# Substitutions in a nanobody against a MarR-type protein

The target was an HTH marR-type domain-containing protein from Lactobacillales: MERLGLTLQRAQNTFNRNVDHFARQLGLTGMQMLIIEYLASFSGEHYIYQKDIEHEFNIRKSTATNILHLMEQKDLITKEVNHKDTRLKVIQLTDKARKMEPEITSYFVSSEKETEKILGSEVKKELIQNLLKLNQILSEK

The starting binder was a nanobody (VHH): QVQLVESGGGLVQAGGSLRLSCAASGFTLGYYSSAWYRQAPGKEREWVAAIRSFYGTKKYADSVKGRFTISRDNAKNTVYLQMNSLKPEDTAVYYCYVKYGKKYWGQGTQVTVSA

Predicted structure:
Amino acid sequence: MERLGLTLQRAQNTFNRNVDHFARQLGLTGMQMLIIEYLASFSGEHYIYQKDIEHEFNIRKSTATNILHLMEQKDLITKEVNHKDTRLKVIQLTDKARKMEPEITSYFVSSEKETEKILGSEVKKELIQNLLKLNQILSEK
Amino acid sequence: QVQLVESGGGLVQAGGSLRLSCAASGFTLGYYSSAWYRQAPGKEREWVAAIRSFYGTKKYADSVKGRFTISRDNAKNTVYLQMNSLKPEDTAVYYCYVKYGKKYWGQGTQVTVSA
Repeated sequence: MERLGLTLQRAQNTFNRNVDHFARQLGLTGMQMLIIEYLASFSGEHYIYQKDIEHEFNIRKSTATNILHLMEQKDLITKEVNHKDTRLKVIQLTDKARKMEPEITSYFVSSEKETEKILGSEVKKELIQNLLKLNQILSEK
Repeated sequence: QVQLVESGGGLVQAGGSLRLSCAASGFTLGYYSSAWYRQAPGKEREWVAAIRSFYGTKKYADSVKGRFTISRDNAKNTVYLQMNSLKPEDTAVYYCYVKYGKKYWGQGTQVTVSA
């Protein structure tokens, strides 16, 4: 009988390898690609701060700071001072990063279609619901 | 063939509630971020709320936070805007919006909030 935790870890490692492989073709790490997708979802209409990224991806502040610093060095994002609260910096995509958005979106859409083909729509839906349930309950302990 | 069809608009008294629906056809709505915009007469179209692809992270304009709730039902391929505690200032045509390389807009649904 396989352990659930080990099975999840192996599946996640496979997904991460595929994301990393595709991201390298764009000159990105997998996490940089995920952050670009996130920022593009809300581009131009609201302020996105580092704390939003920390929460979305469930990563530590120091990790987010390091990743965003590298993205800034690669000219993928800018940090602008919020005029209403100068302690806050708004994270925005550069034009360089925005041009990558269609390929990134296409990758994730294709990936979701592929897993649906492999599992079938109902099995995939049930798997996601159960993983969300587990994550919620286990995070409360 | 991509279509977005809004419904649920109407006339309501201040303090009332409405639920807007945007039914999508021709694509899987949950693969893309969805948004609601509104346009009052003589004003620019303004963003109201958005729900992110996949995870469904939700964001709201400051003017509607705490009163409006965006949600998505992937099984019905539909995104919703629950509008509570409506004010006359919320009177506008409300548009459903999806972006994926191309911009897709619904035709809009009128919401009128009387004093």

The site combined a target loop, running from Phe42 to Tyr49, with helical residues including Tyr38, Ser41, His55 and the acidic Asp52 and Glu56. Target Thr105, Val109 and Glu112 offered a further helical patch. Numbering is sequential along each chain and follows no antibody scheme.

Nothing was tested in the laboratory; all structures and effects on binding were predicted by a model. Each mutant was made from the best design so far, the incumbent, and compared with it.

## Y55D

Binder Tyr55, in CDR2, only grazed target Glu56. Replacing it with aspartate was computed to be unfavorable, and the starting design remained the incumbent. The mutant could not be placed reliably on the target, but a carboxylate near Glu56 may have been repelled.

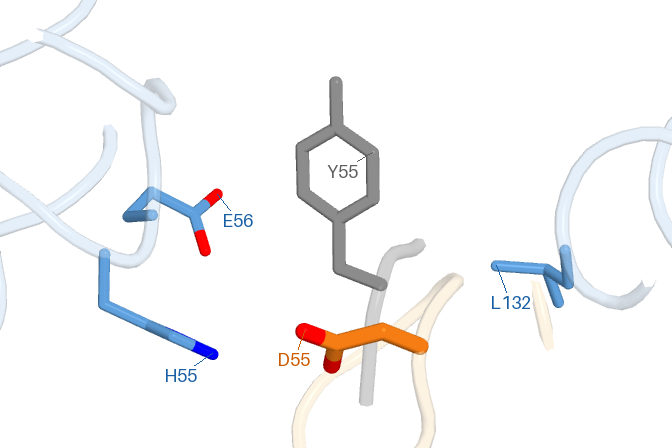
Y55D with target His55, Glu56 and Leu132, showing the old side chain in gray, the new one in orange and target residues in blue. In every panel, a dashed line is a polar contact in that particular model; a bond that most other predictions lack is treated as absent in the text.

## Y32V/K59I

In CDR1, Tyr32 rested on target Thr105 and Val109, while Lys59 of CDR2 lay against target Phe42 and formed a salt bridge with Asp52. The double substitution was expected to reduce affinity and was dropped. Its binding geometry was uncertain. Losing the aromatic ring, the charge pair or both could have been responsible.

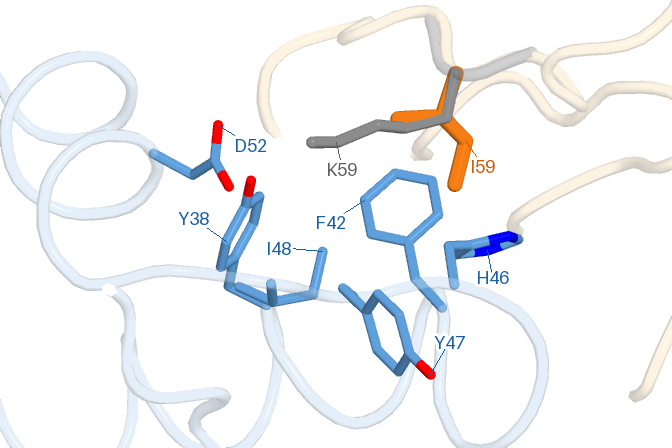
K59I, overlaid on the incumbent's pose, with target residues including Phe42 and Asp52.

## R52E

Arg52 of CDR2 formed salt bridges with target Glu37 and Glu56 and touched Tyr38, Ser41 and Phe42. Reversing its charge was computed to be unfavorable, so arginine stayed. No dependable pose emerged, though repulsion between the new glutamate and the two target acids was a plausible cause.

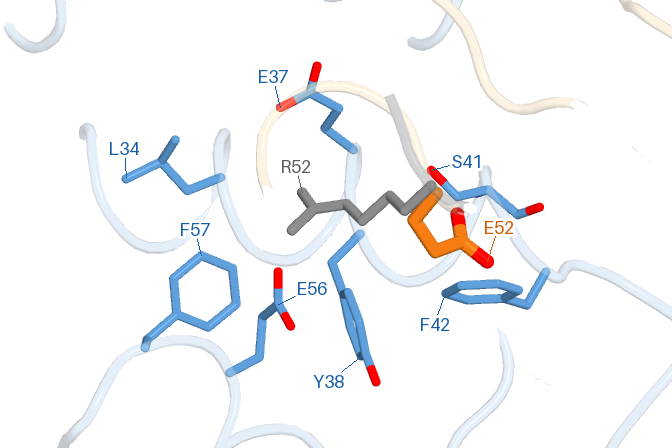
R52E, overlaid on the incumbent's pose, with target residues including Glu37, Phe42 and Glu56.

## Y31K/F54H

Tyr31 of CDR1 contacted target Val109 and Lys113 and hydrogen-bonded to Glu116; Phe54 of CDR2 met target Phe108 and Glu112. This pair was expected to reduce affinity and was not kept. The mutant's placement was unresolved. Both substitutions removed hydrophobic surface, which may have weakened packing against the helical patch.

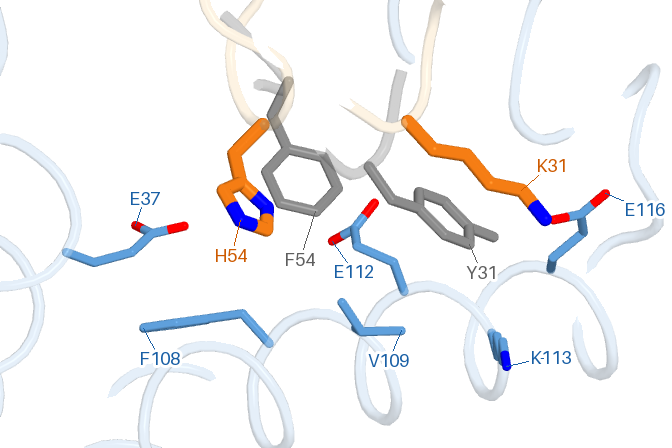
Y31K/F54H with target residues including Phe108, Val109, Glu112 and Glu116.

## S34A/R52S

Ser34 of CDR1 had no persistent target contact, whereas binder Arg52 still bridged target Glu37 and Glu56. Together the substitutions were computed to be favorable, and the mutant became the incumbent.

Binder Ser52 hydrogen-bonded to target Glu56, and the pose shifted. Binder Ser33 exchanged target Ser41 for Phe42, and binder Phe54 reached target Leu34 and Glu37. A shorter side chain at position 52 may have let the nanobody settle differently, although an internal effect of S34A could not be excluded.

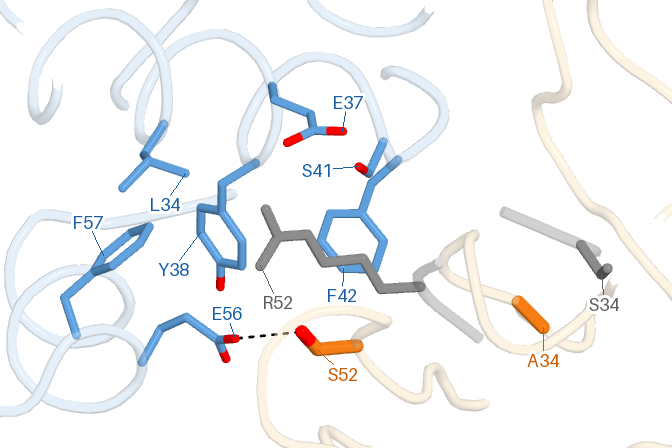
S34A/R52S with target residues including Glu37, Tyr38, Phe42 and Glu56.

## S33A

Ser33 of CDR1 now lay against target Phe42. Removing its hydroxyl was expected to reduce affinity, and serine was retained. Binder Ala33 touched target Ser41 instead, while binder Ser52 picked up target Phe42. These small exchanges did not clearly explain the result.

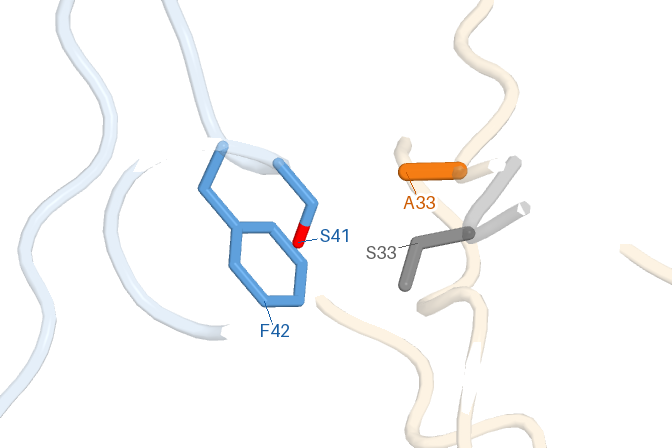
S33A with target Ser41 and Phe42.

## G56I

Gly56 of CDR2 made no lasting contact with the target. Isoleucine there was expected to enhance affinity and was carried forward.

The new side chain packed against target His55 and Glu56, probably covering surface that glycine could not reach. The pose moved again: binder Ser33 regained a hydrogen bond to target Ser41, and framework Tyr37 formed one to target Ser43, while binder Phe54 left target Leu34, Glu37 and Phe57. The benefit may therefore have extended beyond the new side chain.

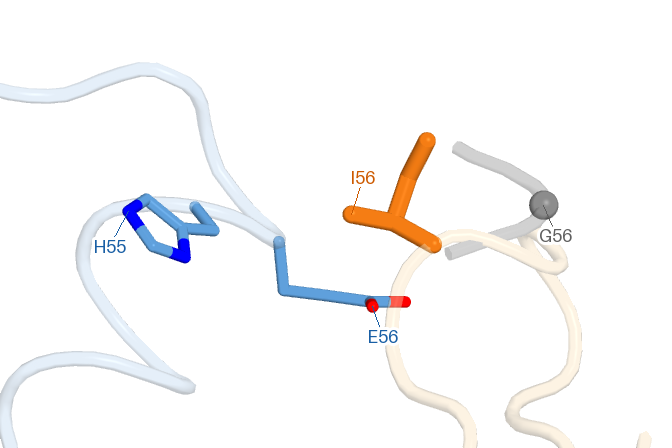
G56I with target His55 and Glu56.

## Y31K/I51V

Binder Tyr31 rested on target Val109 and Glu112, and Ile51 of CDR2 brushed target Phe42. The combination was computed to be strongly unfavorable and was discarded. Binder Lys31 kept only a marginal contact with target Val109, and binder Val51 had no stable partner. Lost aromatic packing was one possible cause, and altered support for CDR2 another.

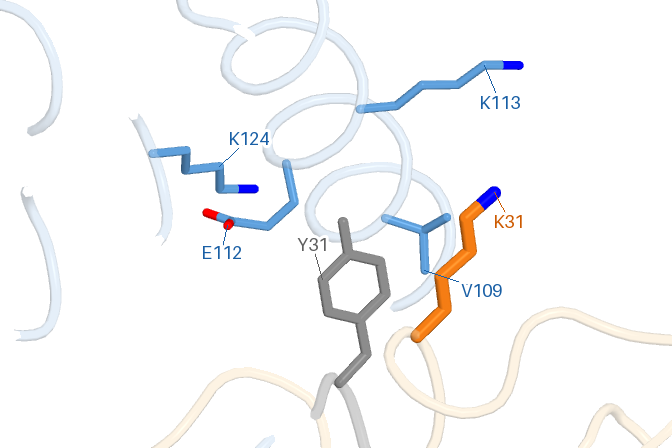
Y31K with target Val109, Glu112, Lys113 and Lys124.

## K59R/Y100L

Binder Lys59 touched target His46, hydrogen-bonded to the Tyr47 backbone and paired with Asp52. Tyr100 of CDR3 had no consistent contact. This mutant was expected to reduce affinity greatly, and the incumbent stood.

Binder Arg59 kept the lysine's partners and added interactions with target Phe42 and His46. Elsewhere, however, binder Ser52 lost its hydrogen bond to target Glu56, and binder Ile56 lost its packing on that residue. The bulkier arginine may have displaced CDR2, or Leu100 may have disturbed CDR3. Richer contacts at one position did not ensure a better interface.

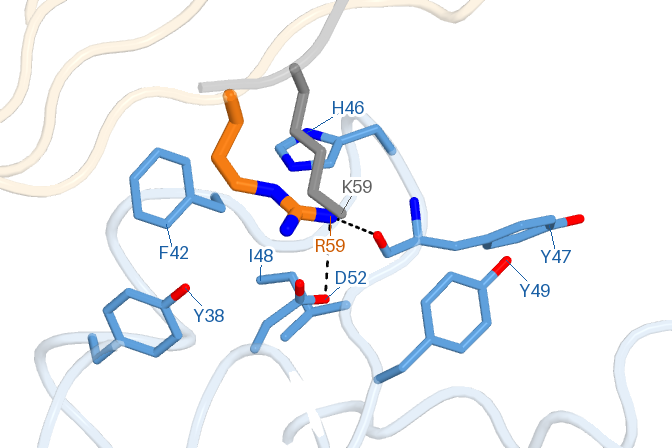
K59R with target residues including Phe42, His46, Tyr47 and Asp52.

## A50D/F54T

Within CDR2, Ala50 scarcely reached target His46, and Phe54 leaned on target Leu132. The two substitutions were computed to be favorable, giving a new incumbent.

Binder Asp50 lay against target Phe42 and hydrogen-bonded to the backbone of Ser43 and Gly44 and the side chains of Ser43 and His46. A carboxylate can accept hydrogen bonds from several directions, which suits a loop presenting clustered donors. Binder Thr54 meanwhile hydrogen-bonded to target Glu56. Either substitution, or both, could have supplied the gain.

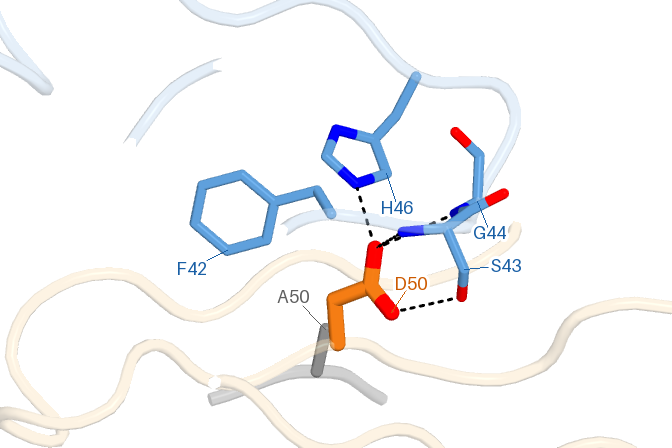
A50D with target Phe42, Ser43, Gly44 and His46.

## Y55G

By this stage, binder Tyr55 had no regular partner on the target. Glycine in its place was expected to enhance affinity and was adopted. It made no steady contact either, and the salt bridge from binder Lys99 to target Glu101 disappeared, so the contacts did not explain the gain. Glycine's backbone freedom may have eased the CDR2 turn.

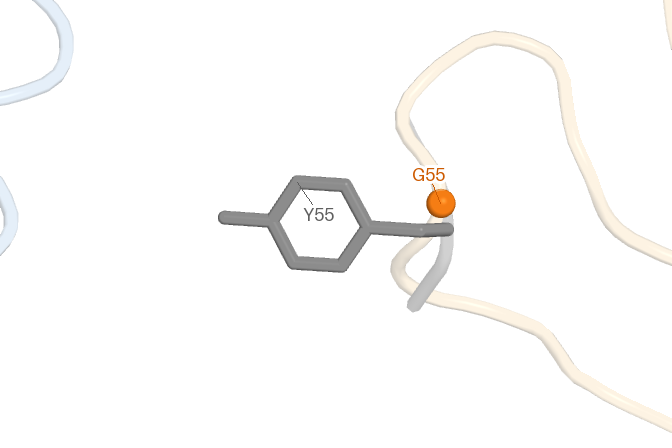
Y55G, with no target residue near enough to be drawn.

## Y97K

Tyr97 of CDR3 sat against target Ser43. With lysine there, affinity was expected to stay about the same, and the incumbent was kept. Binder Lys97 only skimmed target Ser43, and binder Tyr37 lost its hydrogen bonds to that residue, suggesting that these interactions contributed little on balance.

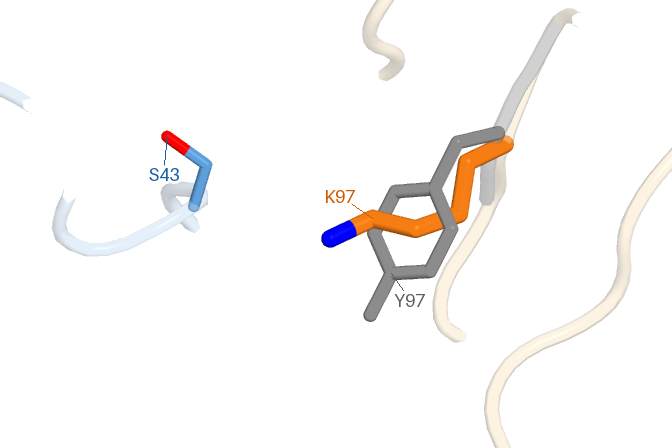
Y97K with target Ser43.

## L29I/Y32F

In CDR1, Leu29 had no sustained contact, and Tyr32 lightly touched target Thr105 and Val109. The pair was computed to be roughly neutral and was not adopted. Both new residues behaved like the old ones. Binder Tyr37 switched its hydrogen bonding from target Ser43 to Glu45, perhaps an even trade.

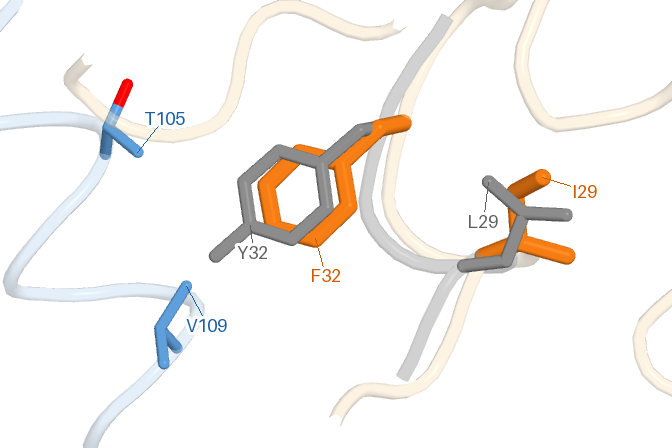
L29I/Y32F with target Thr105 and Val109.

## Y32F/S33T

Binder Tyr32 grazed target Thr105 and Val109, while binder Ser33 hydrogen-bonded to target Ser41. Little change in affinity was expected from this mutant, so the incumbent remained. Binder Phe32 packed against target Val109, and binder Thr33 preserved the hydrogen bond while also touching target Phe42. Keeping a hydroxyl probably made threonine acceptable, but the extra packing brought no evident benefit.

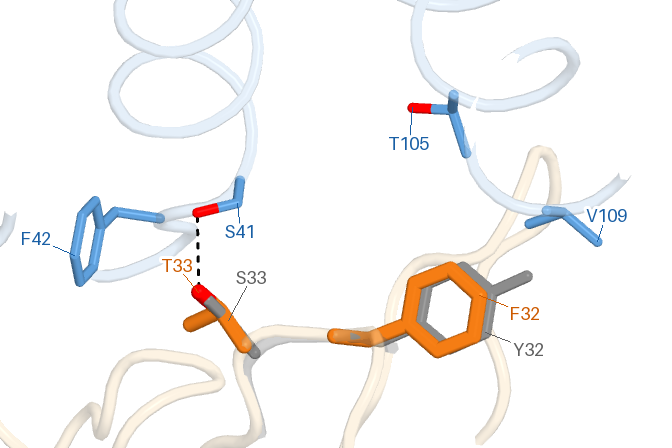
Y32F/S33T with target Ser41, Phe42, Thr105 and Val109.

## D50L/I51R

Binder Asp50 hydrogen-bonded to target Ser43, Gly44 and His46, and binder Ile51 just reached target Phe42. Replacing both was computed to be highly unfavorable, and neither change was kept. Binder Leu50 still touched target Phe42 and His46, but its side chain could form no hydrogen bonds, and binder Arg51 found no steady partner. The lost polar network was a likely cause, possibly compounded by arginine disrupting the nanobody's own packing.

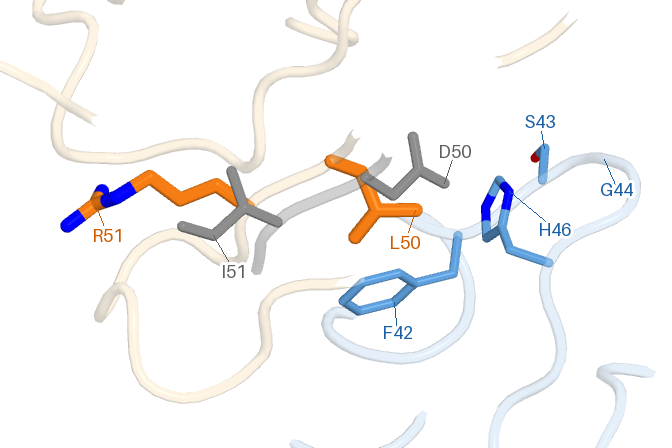
D50L/I51R with target Phe42, Ser43, Gly44 and His46.

## D50Y

Here binder Asp50, with its bonds to the target loop, was replaced alone. Tyrosine was expected to reduce affinity and was rejected. It packed against target Phe42 and His46 and hydrogen-bonded to Ser41, but the aspartate's bonds vanished, and binder Ser33 lost its hold on target Ser41. The ring and its hydroxyl apparently could not compensate.

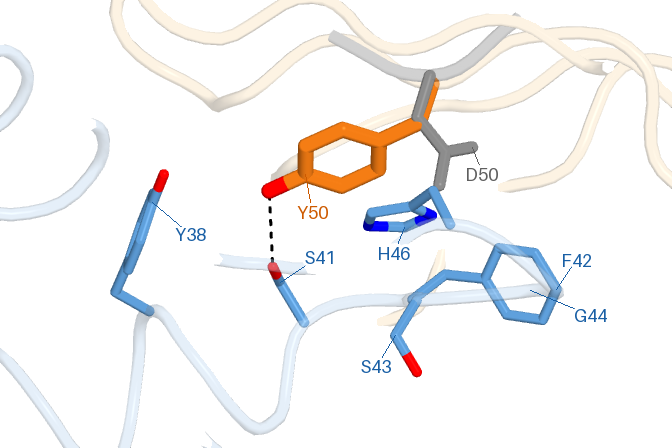
D50Y with target residues including Ser41, Phe42 and His46.

## D50T

This substitution put a small, neutral, polar residue where binder Asp50 engaged target Phe42, Ser43, Gly44 and His46. It was computed to be unfavorable, so aspartate stayed. Binder Thr50 retained only the contact with target Phe42. Polarity alone seemed insufficient, pointing to the carboxylate's charge and geometry.

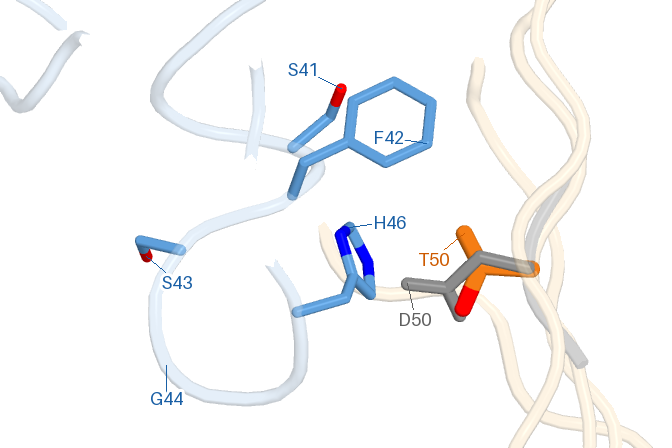
D50T with target Ser41, Phe42, Ser43, Gly44 and His46.

## D50L/S52R

Binder Asp50 held the target loop, while binder Ser52 touched target Phe42 and hydrogen-bonded to Glu56. The double substitution was expected to reduce affinity sharply and was set aside.

In a shifted pose, binder Leu50 met target Ser41 and Phe42, and binder Arg52 formed a salt bridge with target Glu56. The loop hydrogen bonds from position 50 were gone, as was the bond from binder Thr54 to target Glu56. The restored charge pair apparently did not offset these losses.

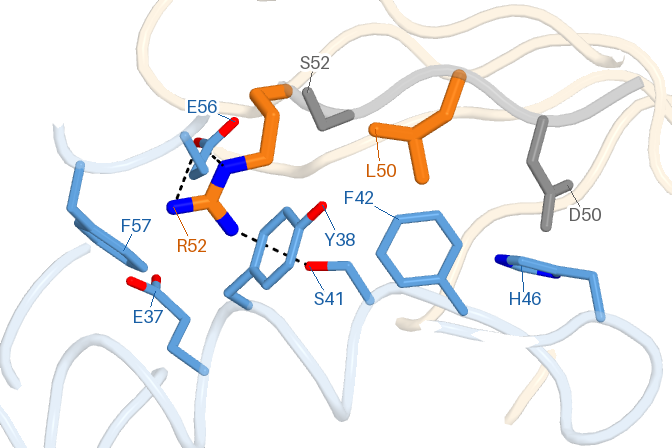
D50L/S52R with target residues including Tyr38, Ser41, Phe42 and Glu56.

## The final design

The best design carried S34A/A50D/R52S/F54T/Y55G/G56I. It was computed to be far more favorable than the start, and its interface was predicted with confidence.

Its sequence was: QVQLVESGGGLVQAGGSLRLSCAASGFTLGYYSAAWYRQAPGKEREWVADISSTGITKKYADSVKGRFTISRDNAKNTVYLQMNSLKPEDTAVYYCYVKYGKKYWGQGTQVTVSA

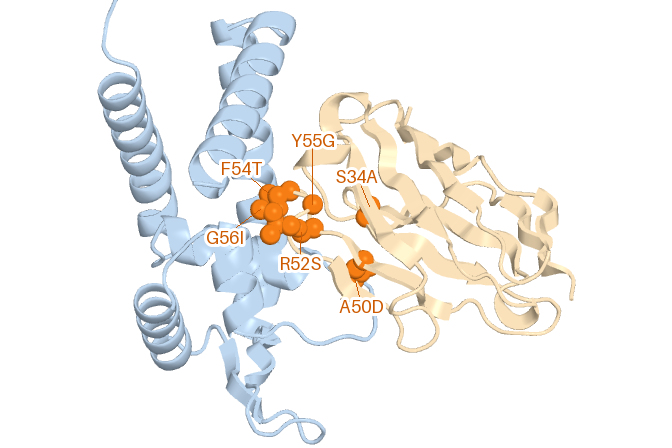
The final complex, with the target in pale blue, the binder in pale orange and side chains that differ from the start as orange spheres.

## What this target wants from a binder

The predictions favored an interface led by CDR2. The clearest preference was for aspartate at binder position 50, accepting hydrogen bonds from target Ser43, Gly44 and His46. Tyrosine and threonine each did worse there, as did both pairs containing leucine.

Around target Glu56, the favored design placed small hydroxyl-bearing residues at binder positions 52, 54 and 57, although their separate contributions were not isolated. Single substitutions supported a hydrophobic isoleucine at position 56 and a flexible glycine at 55. Binder Lys59 supplied a positive charge for target Asp52, binder Ser33 offered a hydroxyl to target Ser41, and framework Trp47 covered target Gly44 to His46. Phenylalanine at binder position 32 and lysine at 97 appeared to be tolerated.

The predictions argued against acids at binder positions 52 and 55, near the target's own carboxylates, and against alanine at 33. Replacing binder Tyr31 or Lys59 also fared poorly, though only paired substitutions tested them. Overall, the modelled interface favored keeping the hydrogen bonds to the target loop and Glu56 over gaining bulk or a salt bridge at their expense.